A phenylalanine on a helix, close to two tryptophans and to several charged side chains, marks the binding site on this target, a DUF4327 domain-containing protein from Phormidium. The binder is a nanobody, and residues are numbered sequentially along each chain rather than by an antibody scheme. The structures, and every verdict on whether binding rises, falls or holds, are computed rather than measured.

Target sequence: MNHQVIHPMVKVQRQVRSLVDSEIVKPGDRIWKIAFLFGDDWTRIKQELLEFEFSMQDPLSELLAVEVWEEEDE

Starting nanobody: QVQLVESGGGLVQAGGSLRLSCAASGRTFSIAVMGWFRQAQGKEREFVATILWDDGDTYYTNSVKGRFTISRDDATNTVYLQMNSLKPEDTAIYYCAALAPDDDDSDNEANFELYWGQGTQVTVSS

Predicted starting complex, target first:
């Protein structure tokens, strides 16, 4: 049985990394610049980012540097 | 608090051009970002182009780079999408969107919500 828990923000990281790799955005760009790109998901992604204490003014490189996402108390 | 009205869609032959417009009204003074998305039949809505209000930077999805241009008219809070060299693959409903606060507190990032227009159909025939 293969049970691998993937933090929801790992999917966001992969999407942002893909945008950087495609040269659509740069690692130094602020999160504002890509938050819009999530479209219908924006409200959820905004809340996730705020819960993990990111500001929309933070550079994308800070988001991409997270190696282990810690879960908050439930 | 922000209403968006798109116009300019229609039927056009491949290789042709269209210009979409989106007029924002209501509480427009704190709009952070405006842009265009599109949704082809059977697909998820996808990003096309965006323009950031604070520095004026523009961003495009790769499939439209060099063919589409987003621009704005600051005086009227209107954004445009000039679509040139249209291909059948560009066929979709095009939505204008804006990121703006839902109340007077534009410093509170939690208040910024995404507002959508009604969509305008673009059909590119081969």
């Amino acid at each position: 049985m293969n049970h691998q828990v993937i933090h929801p923000m790992v999917k966001v990281q992969r999407q942002v990394r893909s945008l950087v790799d495609s040269e659509i955005v740069k690692p130094g760009d602020r999160i504002w610049k890509i938050a819009f790109l999530f479209g219908d998901d924006w409200t959820r992604i905004k809340q996730e980012l705020l819960e993990f204490e990111f500001s929309m003014q933070d550079p994308l490189s800070e988001l991409l540097a997270v190696e282990v996402w810690e879960e908050e108390d439930e | 608090q922000v209403q968006l009205v798109e116009s300019g869609g229609g039927l056009v032959q491949a290789g042709g051009s269209l210009r979409l417009s989106c007029a924002a009204s209501g509480r427009t003074f704190s709009i952070a970002v405006m842009g265009w998305f599109r949704q082809a039949q059977g697909k998820e809505r996808e990003f096309v182009a965006t323009i950031l209000w604070d520095d004026g930077d523009t961003y495009y999805t790769n499939s439209v780079k060099g063919r589409f241009t987003i621009s704005r008219d600051d005086a009227t809070n209107t954004v445009y999408l000039q679509m040139n060299s249209l291909k059948p693959e560009d066929t979709a409903i095009y939505y204008c969107a804006a990121l703006a606060p839902d109340d007077d507190d534009s410093d509170n990032e939690a208040n910024f919500e995404l507002y959508w227009g009604q969509g305008t159909q673009v059909t590119v025939s081969s």

In the starting model, residues from all three CDRs and the framework surround target F36. Nearby, binder D55, E113 and R45 form salt bridges with target K33, K46 and D40, respectively. Each design mutates the best binder so far, the incumbent, and is compared with it.

## Design 1: E109L

For the E109L variant in CDR3, binding to the target probably persists unchanged. The glutamate's hydrogen bond to target S55 gives way to leucine packing against target W42, L49, L50, F54, S55 and M56. Binder F112 meanwhile loses contact with target W32, so gains and losses may cancel. The starting nanobody remains the incumbent.

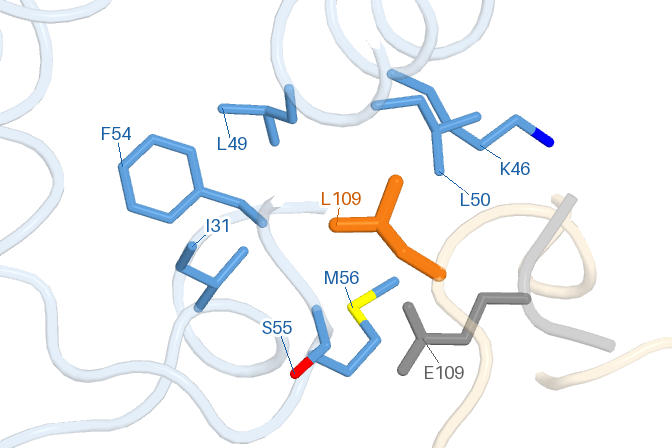
E109L near target L49, L50, F54, S55 and M56, with the old side chain gray, the new one orange and target residues blue. Each close-up shows one of several predicted models, with close polar atoms joined by dashes; only those that persist from model to model count as bonds in the text.

## Design 2: D57R

Our model suggests that D57R, in CDR2, enhances recognition of the target. The aspartate has no stable partner, whereas the arginine forms a salt bridge with D29 in a target loop. That pairing appears to outweigh the like charges of target K26 and K33 nearby. D57R is carried forward.

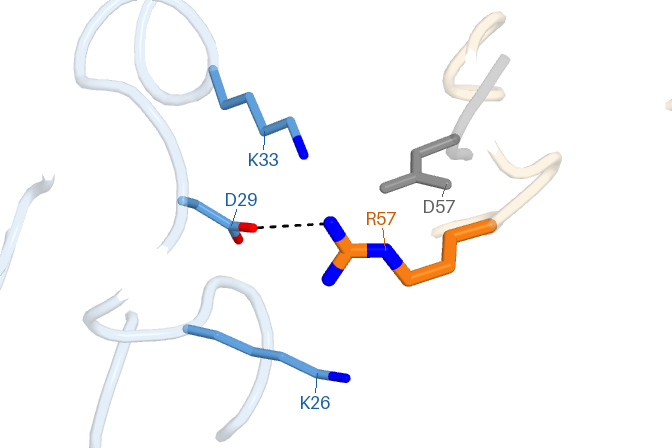
D57R with target K26, D29 and K33.

## Design 3: E113K

E113K, in CDR3, is predicted to bind more loosely than the incumbent. The glutamate pairs with target K46, but a lysine carries the same charge as that residue and finds no lasting contact. Binder L52 also slips off target K33. The lost salt bridge is the likeliest cause, and E113 stays.

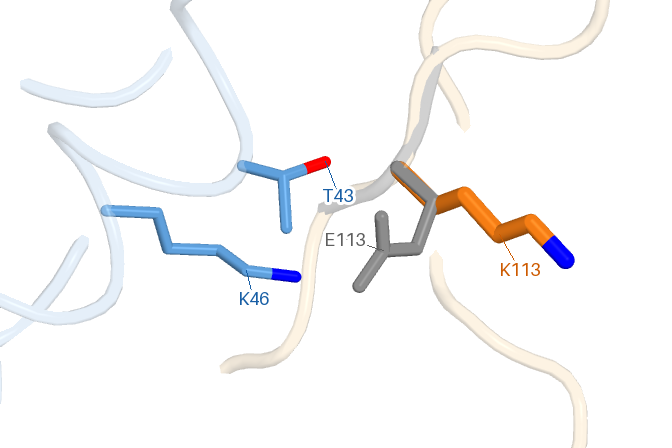
E113K with target T43 and K46.

## Design 4: M34F

For the M34F variant in CDR1, binding probably deteriorates. The methionine only grazes target F36, and the phenylalanine makes no consistent target contact, although binder E109 regains its hydrogen bond to target S55. These contacts do little to explain the decline. M34 is kept.

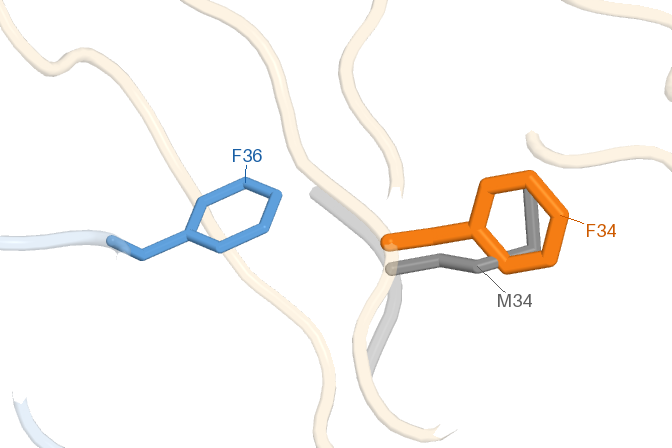
M34F with target F36.

## Design 5: L99K

The model suggests that L99K, in CDR3, severely hinders recognition. The leucine lies against W32, A35 and F36 on the target helix, and with lysine no reliable bound arrangement emerges. Burying a charge against this nonpolar surface is plausibly too costly. The mutation is discarded.

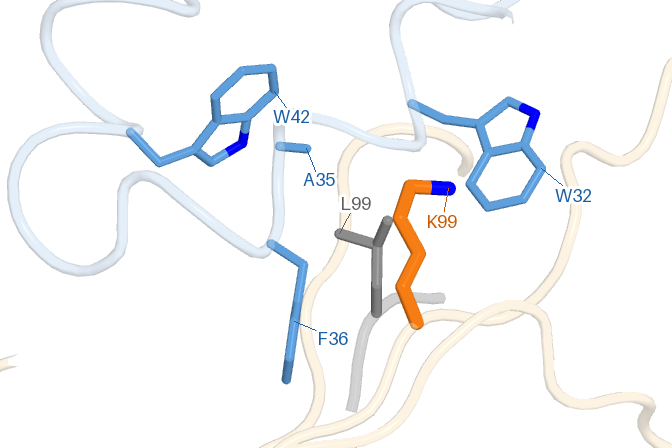
L99K with target W32, A35, F36 and W42.

## Design 6: V33F and F112W

With V33F in CDR1 and F112W in CDR3, binding is predicted to be tighter than the incumbent's. Binder F33 keeps the valine's contacts with target W32 and F36 and adds A35. Binder W112 keeps the packing on target W32 and M56 and the backbone hydrogen bond to W42, and also reaches Q57.

Around target F36, binder Y59 gains contact while A97, L99 and L114 lose it. Binder E109 now touches target L50. Larger aromatic rings may cover the site more fully, but neither mutation can be credited alone. Both enter the incumbent.

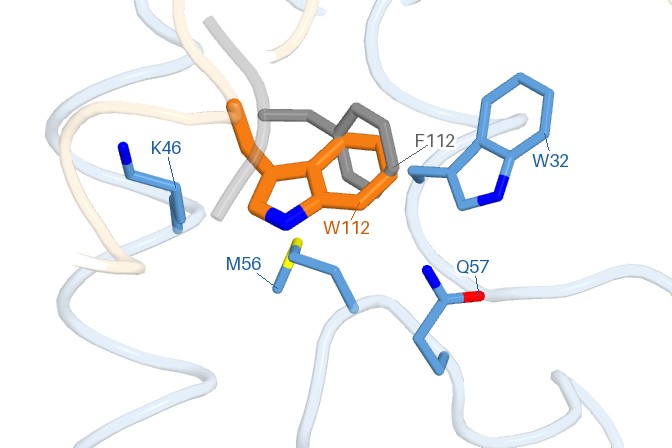
F112W with target W32, K46, M56 and Q57.

## Design 7: L52R and L99I

For the variant combining L52R in CDR2 with L99I in CDR3, binding probably deteriorates sharply. In the incumbent, L52 rests on target K33, and L99 on target W32 and A35. The variant cannot be placed on the target with confidence. Arginine may be repelled by K33, or isoleucine's branching may fit the helix poorly, and the two effects cannot be separated. Both leucines stay.

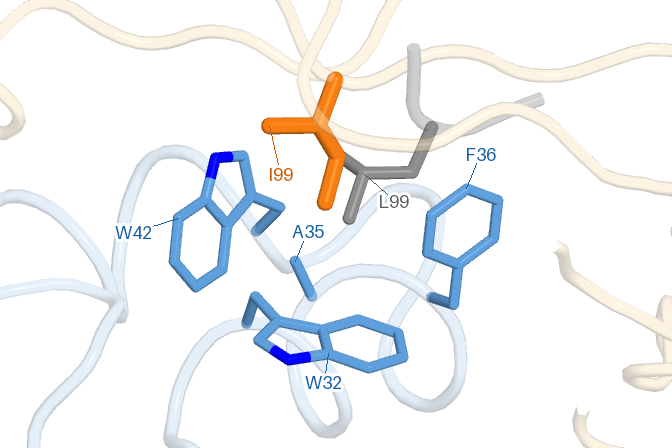
L99I with target W32, A35, F36 and W42.

## Design 8: F33V and D54H

Our model suggests that F33V in CDR1, together with D54H in CDR2, hinders recognition. Returning to valine gives up target A35, and histidine loses the salt bridge that binder D54 makes with target K33. Binder A97 and L114 move back into contact with target F36 as Y59 leaves it. Either mutation could be responsible, and neither is kept.

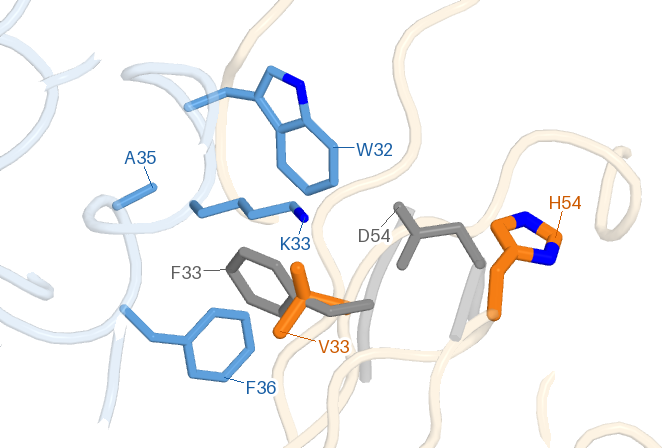
F33V and D54H with target W32, K33, A35 and F36.

## Design 9: Y59S

Y59S, in CDR2, is expected to be a looser binder than the incumbent. The tyrosine packs against target I24 and F36 and hydrogen-bonds to the I24 backbone. Serine only brushes I24, and seems too short to span the target's loop and helix. Y59 is retained.

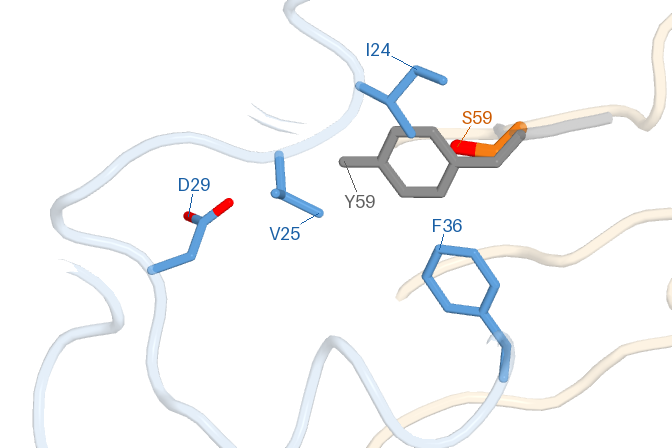
Y59S with target I24, V25, D29 and F36.

## Design 10: T50Y and Y59M

For the CDR2 double mutant T50Y and Y59M, binding probably falls steeply. Binder Y50 contacts target F36, as the threonine does. Methionine preserves the packing on target I24 and F36 but not the backbone hydrogen bond, and binder E109 loses target L50. These modest changes do not readily explain so large a drop, though crowding by Y50 may contribute. The incumbent stands.

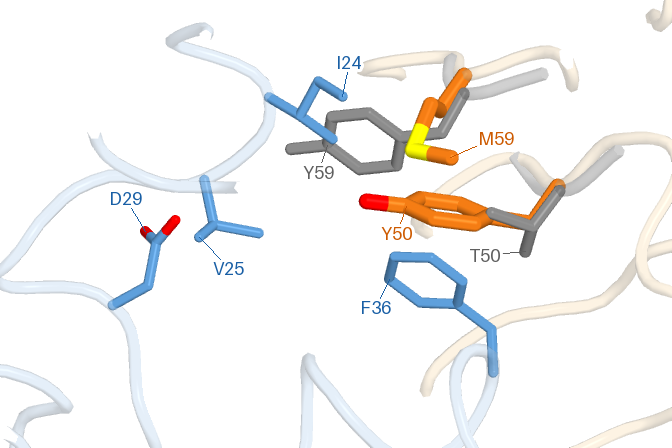
T50Y and Y59M with target I24, V25, D29 and F36.

## Design 11: Y59K

The model suggests that Y59K, in CDR2, strongly impairs recognition. Lysine still lies against target I24 but loses both the hydrogen bond to its backbone and the contact with target F36. The penalty exceeds that of serine, perhaps because a charge is unwelcome beside these nonpolar residues. The tyrosine stays.

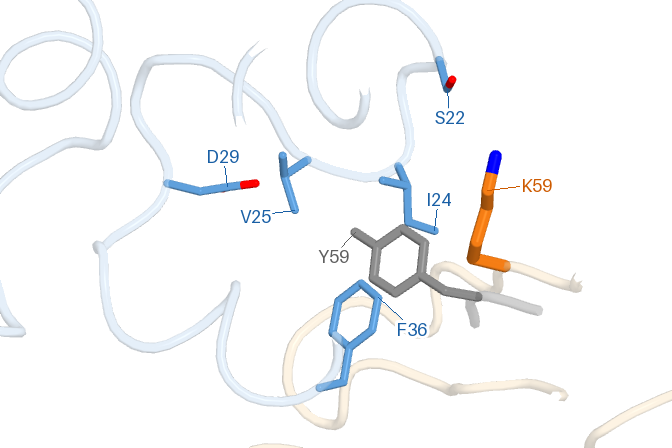
Y59K with target I24, V25, D29 and F36.

## Design 12: Y59V and W112D

Y59V in CDR2 with W112D in CDR3 is predicted to bind less tightly than the incumbent. Valine touches target I24 and F36 without the tyrosine's hydrogen bond. Aspartate keeps the backbone bond to target W42 and gains a salt bridge with K46, but forfeits the packing on W32, M56 and Q57. Binder E109 also loses target L50. The new charge pair apparently does not offset the combined losses, and both mutations are dropped.

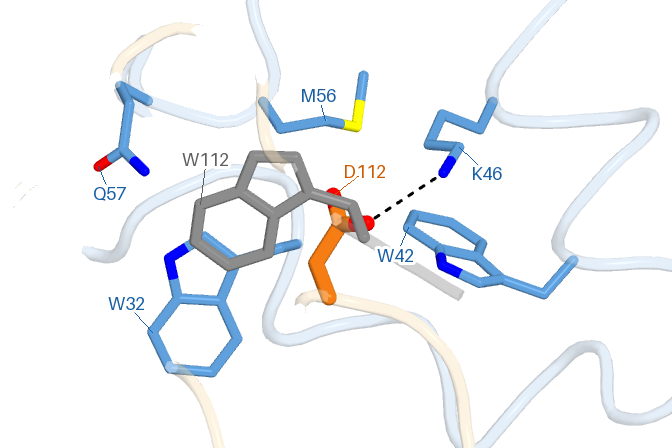
W112D with target W32, W42, K46, M56 and Q57.

## Design 13: L52W

For the L52W variant in CDR2, binding probably improves. Leucine touches only target K33, whereas tryptophan packs against V25, W32, K33 and F36 and hydrogen-bonds to the K33 backbone. Its broad ring and NH donor seem well matched to this junction of loop and helix. Binder D54 gains contact with target W32, and binder R57 takes over from Y59 in hydrogen bonding to the backbone of target I24. L52W joins the incumbent.

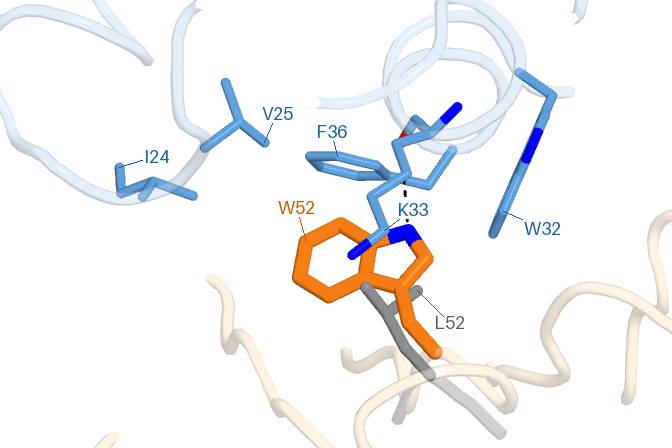
L52W with target I24, V25, W32, K33 and F36.

## Design 14: L114M

Our model suggests that L114M, in CDR3, does not affect recognition. Methionine keeps the leucine's contact with target W42 and exchanges G39 for A35, while binder E109 settles against target S55. The two similarly sized nonpolar side chains appear interchangeable here. L114 is kept.

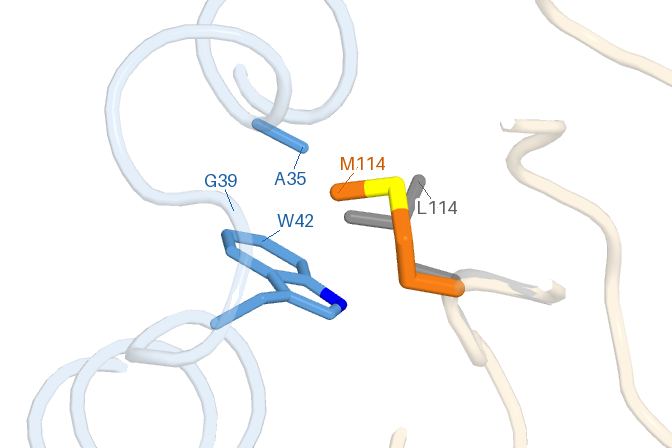
L114M with target A35, G39 and W42.

## Design 15: L99Q

L99Q, in CDR3, is probably indistinguishable from the incumbent in binding. The leucine's packing on target W32 and A35 becomes only glancing contact with those residues and W42. Close packing here thus seems dispensable in this background, which hints that the earlier lysine was penalized for its charge. L99 stays.

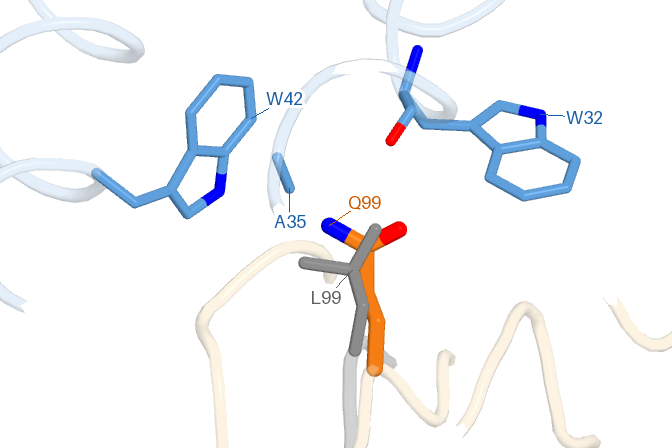
L99Q with target W32, A35 and W42.

## Design 16: R57W

For the R57W variant in CDR2, binding probably weakens. Arginine pairs with target D29 and hydrogen-bonds to the backbone of target I24, while tryptophan merely skims I24. Binder W52 also loses its hydrogen bond to the target K33 backbone, and binder D54 its contact with target W32. As in Design 2, the position appears to favor a positive partner for D29. R57 is retained.

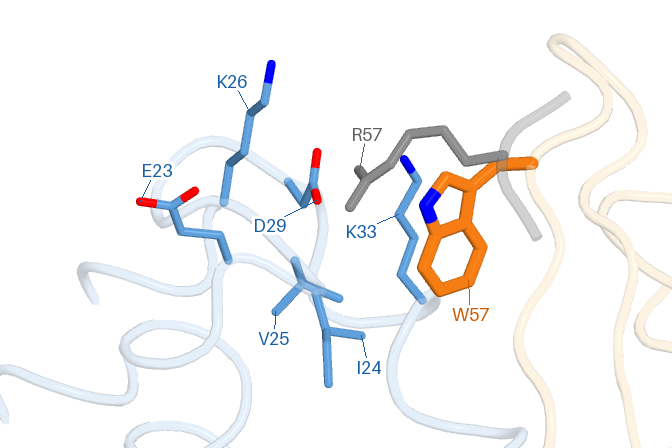
R57W with target I24, K26, D29 and K33.

## The resulting binder

Design 13 is the best overall, carrying V33F, L52W, D57R and F112W. It is predicted to bind far better than the starting nanobody, and its interface is modelled with confidence.

Final sequence: QVQLVESGGGLVQAGGSLRLSCAASGRTFSIAFMGWFRQAQGKEREFVATIWWDDGRTYYTNSVKGRFTISRDDATNTVYLQMNSLKPEDTAIYYCAALAPDDDDSDNEANWELYWGQGTQVTVSS

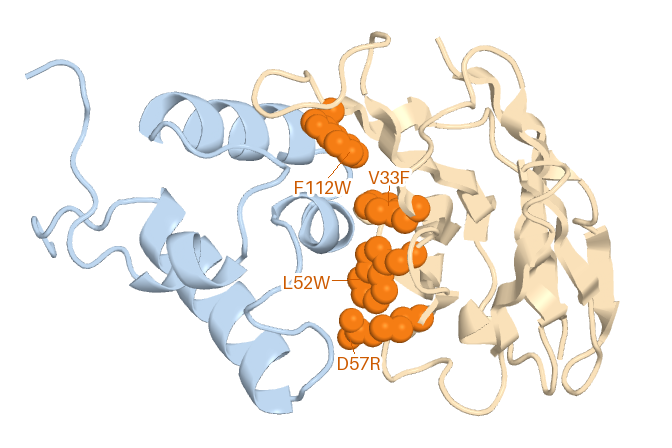
The final complex, with the target pale blue, the binder pale orange and side chains that differ from the start as orange spheres.

## What the target wants

The predictions favor aromatic side chains around target W32 and F36. Binder W52 contacts both and bonds to the helix backbone, and Y59 spans target I24 and F36. Binder F33 and W112 add further cover, though their benefit appears only as a pair. Framework F37 and F47, with T50 in CDR2, complete the packing around target F36.

Around this core, the predictions favor complementary charges: arginine at binder position 57 for target D29, and glutamate at 113 for target K46. Binder D54 and D55 pair with target K33, and binder R45 with target D40, although none of these is tested alone.

Some positions are permissive, with little predicted change for leucine at binder position 109, methionine at 114 or glutamine at 99. The models disfavor lysine at 59, 99 or 113, serine at 59, phenylalanine at 34 and tryptophan at 57. Added bulk is favored where it brings new packing, and not where it displaces a well-placed charge.